Side-chain recognition between a helical minibinder and polyneuridine-aldehyde esterase

The starting design was a 66-residue minibinder set against a patch of short helices and loops on polyneuridine-aldehyde esterase. All structures and outcomes described here were computed, and remain predictions that no measurement has checked.

Target sequence: MLDRTLATTPAITLMPSSLSANAGLALLSALSIFAASPATAAPVQGLPTIVLVHGAFADGSSWSGVIGALQHQGYRVTAVQNPLTSLADDVAATRRVLERQRGDVLLVGHSWGGAVVTESGNADNVKGIVYLSALVPDAGESVGTLLARLKAPMEGLQPDAHGLVWLDDAAAYQHVMAADVPLAKVRQLAAVQQPMTAAAFDDTVTQAAWHRKPTWYLITDHDNALRPDVRRAIAKQIGATSTSIASSHLSLVAQPAKVAEFIAHAARSIGTPSQ

Starting binder sequence: SFPNEMLIFFAKRMLKKPGGEENVKKVLRRMDEEDLREILEYLEKHGKDEVSKRLIRAVREVLEER

Folding the sequences together gives this model.
Amino acid sequence: MLDRTLATTPAITLMPSSLSANAGLALLSALSIFAASPATAAPVQGLPTIVLVHGAFADGSSWSGVIGALQHQGYRVTAVQNPLTSLADDVAATRRVLERQRGDVLLVGHSWGGAVVTESGNADNVKGIVYLSALVPDAGESVGTLLARLKAPMEGLQPDAHGLVWLDDAAAYQHVMAADVPLAKVRQLAAVQQPMTAAAFDDTVTQAAWHRKPTWYLITDHDNALRPDVRRAIAKQIGATSTSIASSHLSLVAQPAKVAEFIAHAARSIGTPSQ
Amino acid sequence: SFPNEMLIFFAKRMLKKPGGEENVKKVLRRMDEEDLREILEYLEKHGKDEVSKRLIRAVREVLEER
Repeated sequence: MLDRTLATTPAITLMPSSLSANAGLALLSALSIFAASPATAAPVQGLPTIVLVHGAFADGSSWSGVIGALQHQGYRVTAVQNPLTSLADDVAATRRVLERQRGDVLLVGHSWGGAVVTESGNADNVKGIVYLSALVPDAGESVGTLLARLKAPMEGLQPDAHGLVWLDDAAAYQHVMAADVPLAKVRQLAAVQQPMTAAAFDDTVTQAAWHRKPTWYLITDHDNALRPDVRRAIAKQIGATSTSIASSHLSLVAQPAKVAEFIAHAARSIGTPSQ
Repeated sequence: SFPNEMLIFFAKRMLKKPGGEENVKKVLRRMDEEDLREILEYLEKHGKDEVSKRLIRAVREVLEER
């Protein structure tokens, strides 16, 4: 409304409100036209969209080589950027990405991301789950209790004053995460890491999607973050289709082409070609 | 030695949350009887607080299901 204060003192009255109302009507007309014409890209026929979920001490950039290989094969690929602040926060962030996808999804979790995809993988559009050297709790279990009952403590996880665990030293990062990756690349990985909130290891999975969805598990044979025998036990427990790779914990960085092929194999297994 | 001490640590923290007794029993059911008995003996010697007593009861209940 306006003021017609007065219309009598024109030099003092600003009238942005009238202009805003008219611009609003024009904007609504333009939006109606564009809304009636959705220009969404059709999904690749018979193939799911691939959603990638990073673990601790990482961010979405750790997937760069895998993303490139999968995109070259024609897959639509999205990597999450999860905060690593709690299981619930990471699940919520992953669900927001899942809700944007049209059609079926193959959900991929690395390491801590295994707990995240185990919970978020219950979404109706998730048709399969790929685990890469992942921590995979059952319903009612946390990552902490999983590791404890498998007798596989993760040493060196001392939180700072804010409850955050960092792998600050590049040589330590390399030893734990990426022993087969050149130090120059490891320095980049360490520089962009998201720290892990230690308290998240107490958070429980409420529904474990691997009970209802097909799963694949890639075991890393030279993994200093968690012993390979523990990962084999997890893969067996969940009934995953599994194989191994002669890689450190960060197989997605060290051998992105082989990791991408494992993911693509799973994607083709859940895709239904038109007969 | 001491994967089972780590389990006791996380199980006690789980018991402090809503639904914790049901969740703790789910975890304990996945463990070998030898591990459960080791945990029970440790708690009977060292666990005097109320959370330890709740964990002892949960371990005994799971052992009795066997």

The binder's first helix lay across the target's Gly144, Thr145, Ala148 and Pro153, while its second ran along the loop from Asp138 to Glu141. Salt bridges ringed this area, joining binder Arg13, Lys17, Arg30 and Asp35 to target Asp202, Asp203, Asp138 and Lys151, respectively. Each new design was made from the best so far, the incumbent, and compared with it.

The first design carried P3D, replacing a proline that rested against the target's Lys151. The edit likely made the binder looser than the incumbent. No reliable pose emerged to show whether the aspartate could pair with the lysine. Proline suits the first turn of a helix, and its rigid ring may have been worth more than an opposite charge.

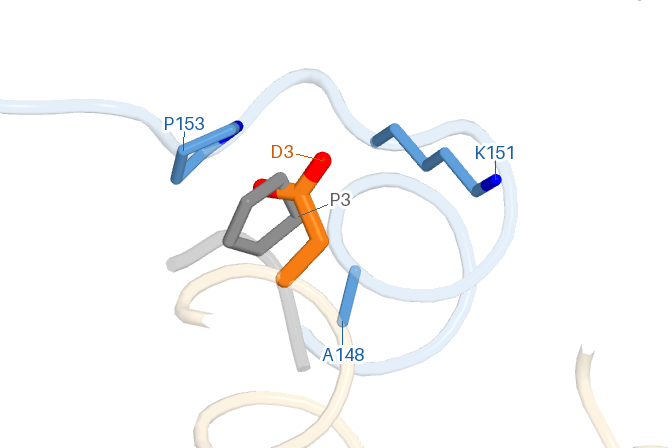
P3D near the target's Ala148, Lys151 and Pro153, with the old side chain gray, the new one orange and target residues blue. Only one of the repeated predictions is pictured each time, with dashes for its possible hydrogen bonds; the description keeps to bonds found in a majority of the models.

F10I replaced an aromatic ring that lay on the target's Gly144, Thr145 and Asp202. The prediction was a regression from the incumbent, and the binder's placement became uncertain. Glycine leaves backbone exposed for a flat ring to cover, which the shorter, branched isoleucine probably could not do.

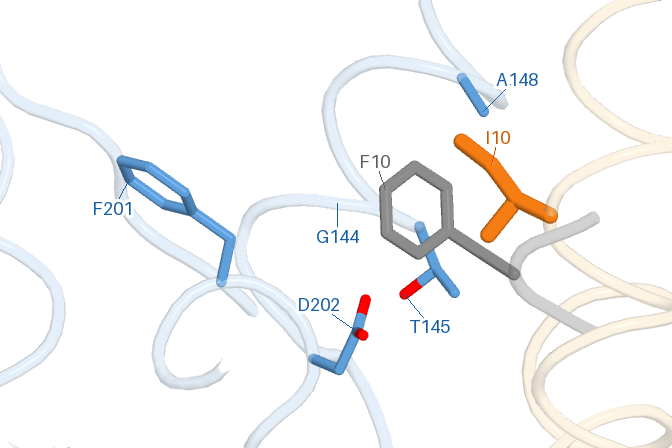
F10I with the target's Gly144, Thr145, Ala148, Phe201 and Asp202.

M6Q and L7M came together. Binder Met6 had touched the target's Ala148 and Pro153, and Leu7 had touched Ala148. Predicted affinity was higher, and this design became the incumbent. Gln6 stayed on Pro153 and added a hydrogen bond to the backbone of Met154, while Met7 spread over Thr145, Ala148 and Arg149. An amide can satisfy exposed backbone and a flexible methionine can follow a helix surface, but neither edit was tested alone, so the credit belonged to the pair.

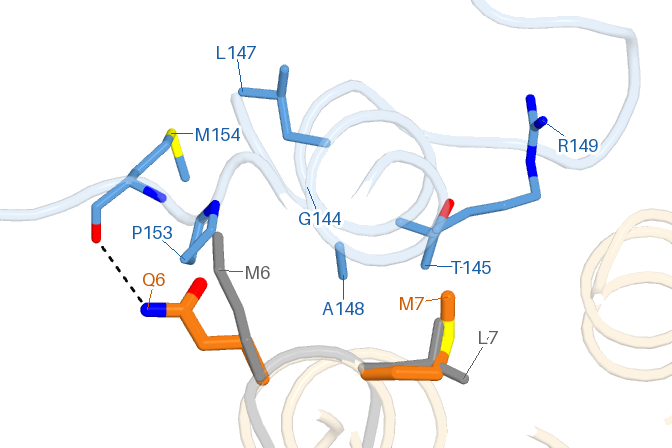
M6Q and L7M among target residues including Thr145, Ala148, Arg149, Pro153 and Met154.

K26M altered a lysine on the binder's second helix that only grazed the target's Ala139. It likely left binding neither tighter nor looser, and the incumbent stayed. The methionine settled against Ala139 and Gly140, but this added contact brought no evident benefit.

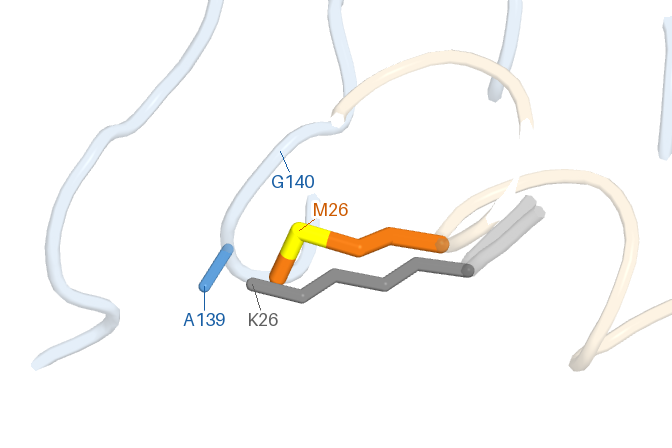
K26M beside the target's Ala139 and Gly140.

The next design combined R13K and N23L. Binder Arg13 had formed a salt bridge with the target's Asp202, and Asn23 had lain against Gly140. The computed result was a large regression, with no dependable pose. Lysine keeps the charge but lacks arginine's reach and forked hydrogen-bonding group, while leucine cannot offer polar partners to loop backbone. Either edit, or both, could have been responsible.

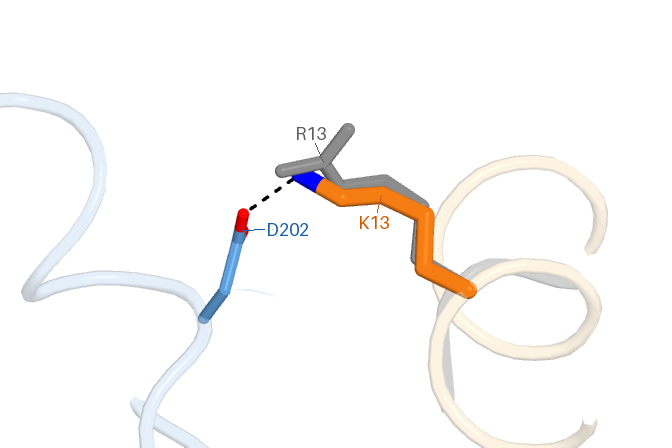
R13K beside the target's Asp202.

M14I changed a first-helix methionine that contacted the target's Thr145. Modelled affinity rose, and the edit was carried forward. Ile14 kept Thr145 and also reached Thr204. Its compact, branched side chain plausibly fitted between the threonines with less flexibility to lose on binding.

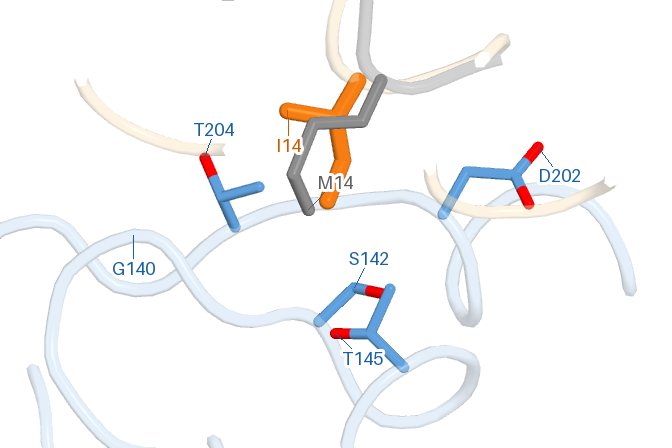
M14I with the target's Gly140, Ser142, Thr145, Asp202 and Thr204.

K26M was then tried on this incumbent, in which Lys26 brushed the target's Ala139 and Gly140. The edit likely made a tighter binder, and it was kept. Met26 lay against Ala139, and binder Asn23 gained a hydrogen bond to Thr204. Binder Phe10 and Ile14 left Thr145, and Arg30 was no longer close to the like charge of the target's Arg149. These shifts suggested a resettling of the interface. Since the same edit had been neutral before M14I, its value may have depended on that background.

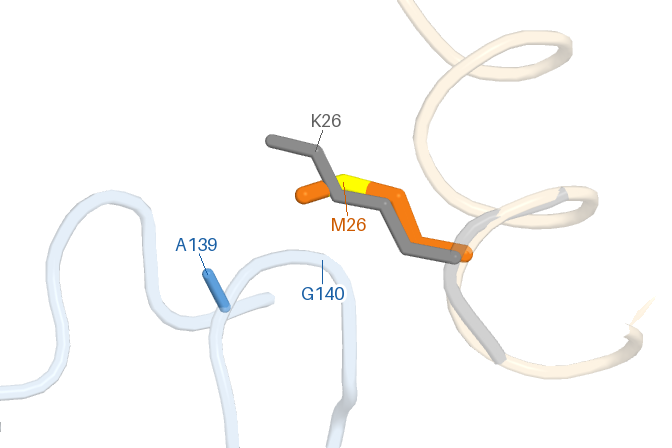
K26M with the target's Ala139 and Gly140.

F2L replaced a phenylalanine near the binder's amino terminus that had no lasting contact with the target. It was a predicted improvement and gave a new incumbent. Leu2 lay on the target's Pro153 and Glu155, binder Pro3 also reached Pro153, and Gln6 packed against Met154, although Lys17 lost its hydrogen bond to the backbone of Asp202. The smaller side chain probably let this end of the helix sit more snugly on the target loop.

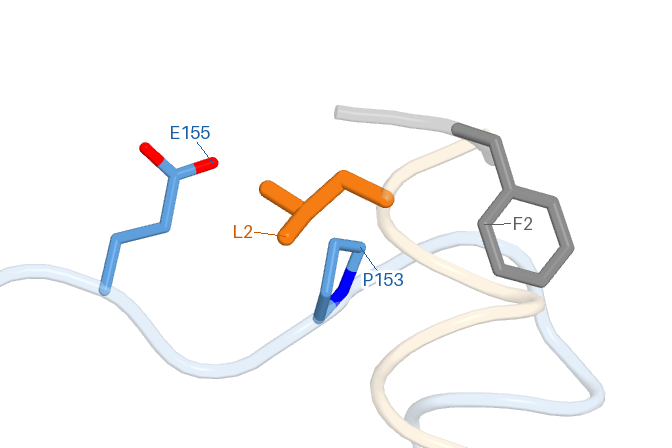
F2L near the target's Pro153 and Glu155, with the old binder laid onto the new pose.

I14E put a carboxylate in place of the isoleucine resting on the target's Thr204. Expected affinity was far lower, and the edit was discarded. Glu14 only skimmed Asp202 and Thr204. Binder Phe10 returned to Thr145 but lost a contact it had acquired with Phe201. Lys17 regained its backbone hydrogen bond but lost the salt bridge to Asp203, and Asn23 lost its bond to Thr204. An acid beside the target's Asp202 and Asp203 was probably repelled, besides giving up nonpolar packing.

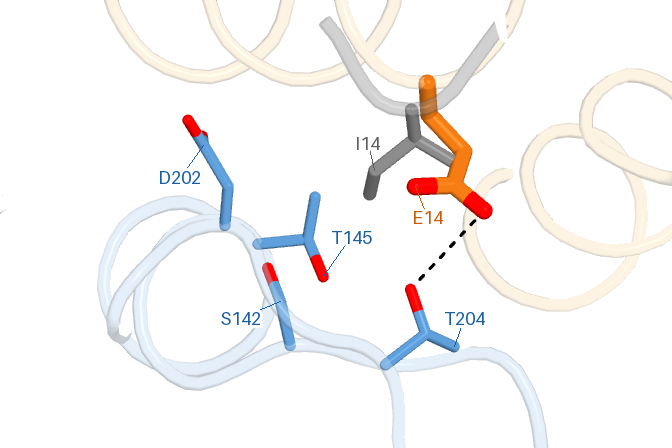
I14E with the target's Ser142, Thr145, Asp202 and Thr204.

M26I and V27P changed neighbors on the binder's second helix, where Met26 touched the target's Ala139 and Val27 touched Glu141 and Thr145. Together they likely made a much looser binder. Pro27 kept the valine's contacts, but Ile26 made only glancing ones. Binder Arg30 lost its packing on Asp138 and its hydrogen bond to the Ala139 backbone, moving toward Arg149 and Gln237, and Asn23 let go of Thr204. Proline within a helix interrupts backbone hydrogen bonding and could have displaced these residues, though the isoleucine's share could not be separated.

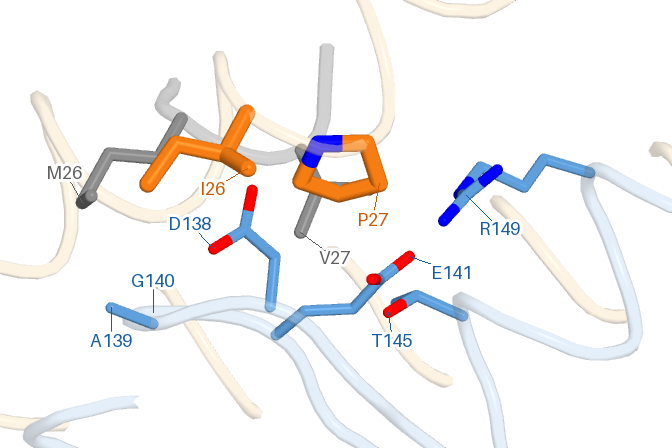
M26I and V27P with the target's Asp138, Ala139, Gly140, Glu141, Thr145 and Arg149.

M26L exchanged the methionine on the target's Ala139 for another nonpolar residue. The prediction showed no real change from the incumbent, which was retained. Leu26 made only light contact with Ala139 and Gly140, suggesting that close packing was not essential at this position.

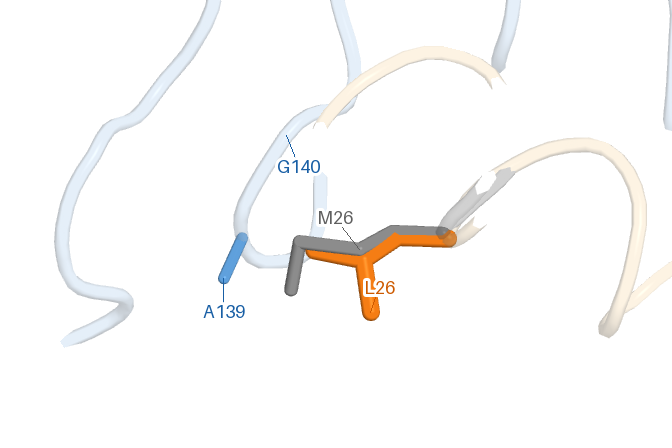
M26L beside the target's Ala139 and Gly140.

R13Q removed the charge from the binder arginine paired with the target's Asp202. Computed affinity was lower. Gln13 still touched Asp202, but the salt bridge was gone, as was the hydrogen bond from binder Asn23 to Thr204. Contact alone appeared insufficient here, and this single edit supported a role for the charge pair.

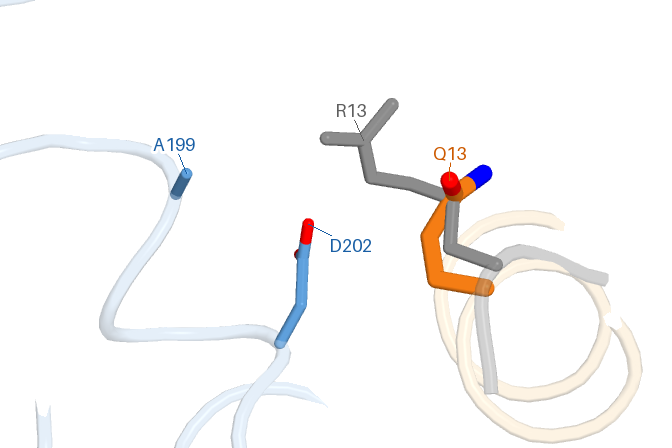
R13Q near the target's Ala199 and Asp202.

P3D was tried again, with the proline now lying on both Lys151 and Pro153 of the target. The edit likely loosened binding relative to the incumbent. This time the pose held: Asp3 touched both residues, and binder Lys17 recovered its hydrogen bond to the Asp202 backbone. No salt bridge to Lys151 formed, however, so the aspartate seemingly offered little in return for the lost ring.

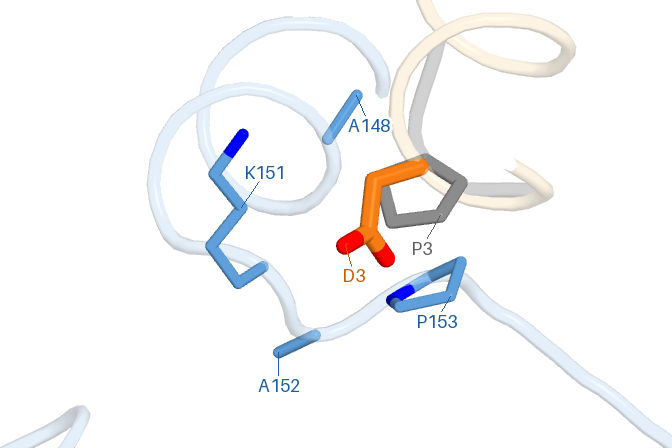
P3D with the target's Ala148, Lys151, Ala152 and Pro153.

A11L enlarged a first-helix alanine that lay just within reach of the target's Thr145. The modelled outcome was a severe regression, and no trustworthy pose was found. The alanine's slight contact may have concealed a tight space, in which leucine crowded either the target or the binder's own helices.

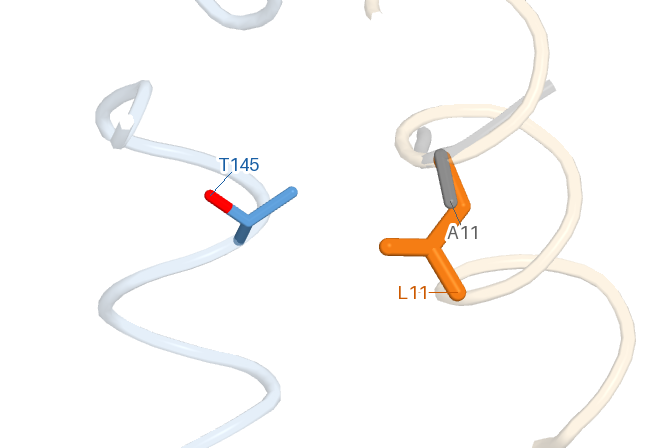
A11L beside the target's Thr145.

P3R placed a long, basic side chain where proline met the target's Lys151 and Pro153. Predicted affinity fell, and the incumbent stood. Arg3 kept those contacts, added Ala148, and hydrogen-bonded to the backbone of Ala148 and Arg149. It also brought positive charge close to Lys151, and binder Asn23 lost its bond to Thr204. Repulsion may have contributed, but because aspartate had also fared worse, loss of the proline was the simpler common explanation.

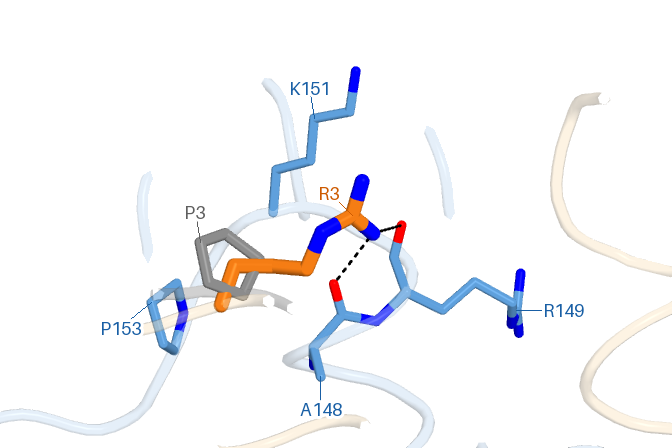
P3R with the target's Ala148, Arg149, Lys151 and Pro153.

R30D reversed the charge of a binder arginine that formed a salt bridge with the target's Asp138, hydrogen-bonded to the Ala139 backbone and leaned on Arg149. It likely made the binder far looser, and no pose could be assigned with confidence. A short aspartate could supply neither polar interaction and would face the acidic Asp138 and Glu141, which probably outweighed any attraction to Arg149.

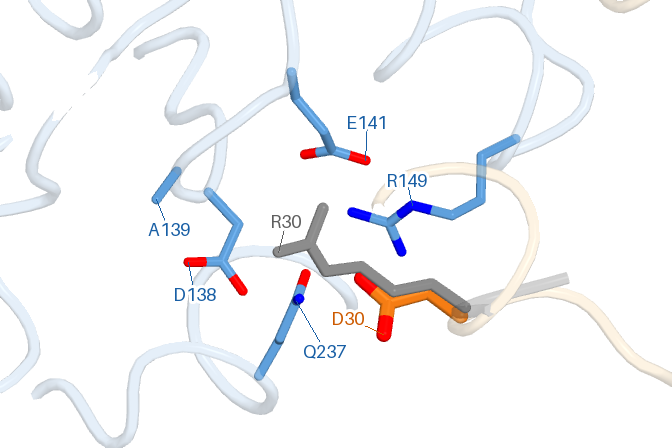
R30D with the target's Asp138, Ala139, Glu141, Arg149 and Gln237.

The best design overall carried F2L, M6Q, L7M, M14I and K26M. It was predicted to bind far better than the starting design, through a confidently modelled interface.

Final binder sequence: SLPNEQMIFFAKRILKKPGGEENVKMVLRRMDEEDLREILEYLEKHGKDEVSKRLIRAVREVLEER

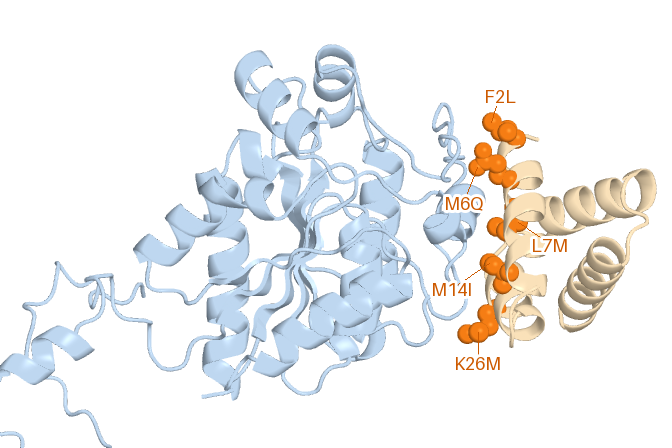
The final complex, with the target pale blue, the binder pale orange and the side chains that differ from the start shown as orange spheres.

Taken together, the predictions favored a well-fitted nonpolar center on the binder's first helix: an aromatic Phe10 over the target's Gly144, Met154 and Phe201, a small Ala11 near Thr145, and Ile14 on Thr204. Toward the target's Pro153 loop they favored Leu2 and Pro3, along with the pairing of a backbone-bonding Gln6 and a flexible Met7. The acidic rim called for positive charge, with binder Arg13 at Asp202 and Arg30 at Asp138. The salt bridges from binder Lys17 and Asp35 were present in the best design but were never tested directly. On the second helix, position 26 accepted methionine or leucine, while Asn23, bonded to Thr204, and Val27 had been changed only in unfavorable pairs and seemed safest left alone. The predictions argued against acids at binder positions 14 and 30, a neutral residue at 13, bulk at 11, loss of the ring at 10, either charge in place of Pro3 and, less certainly, proline within the second helix.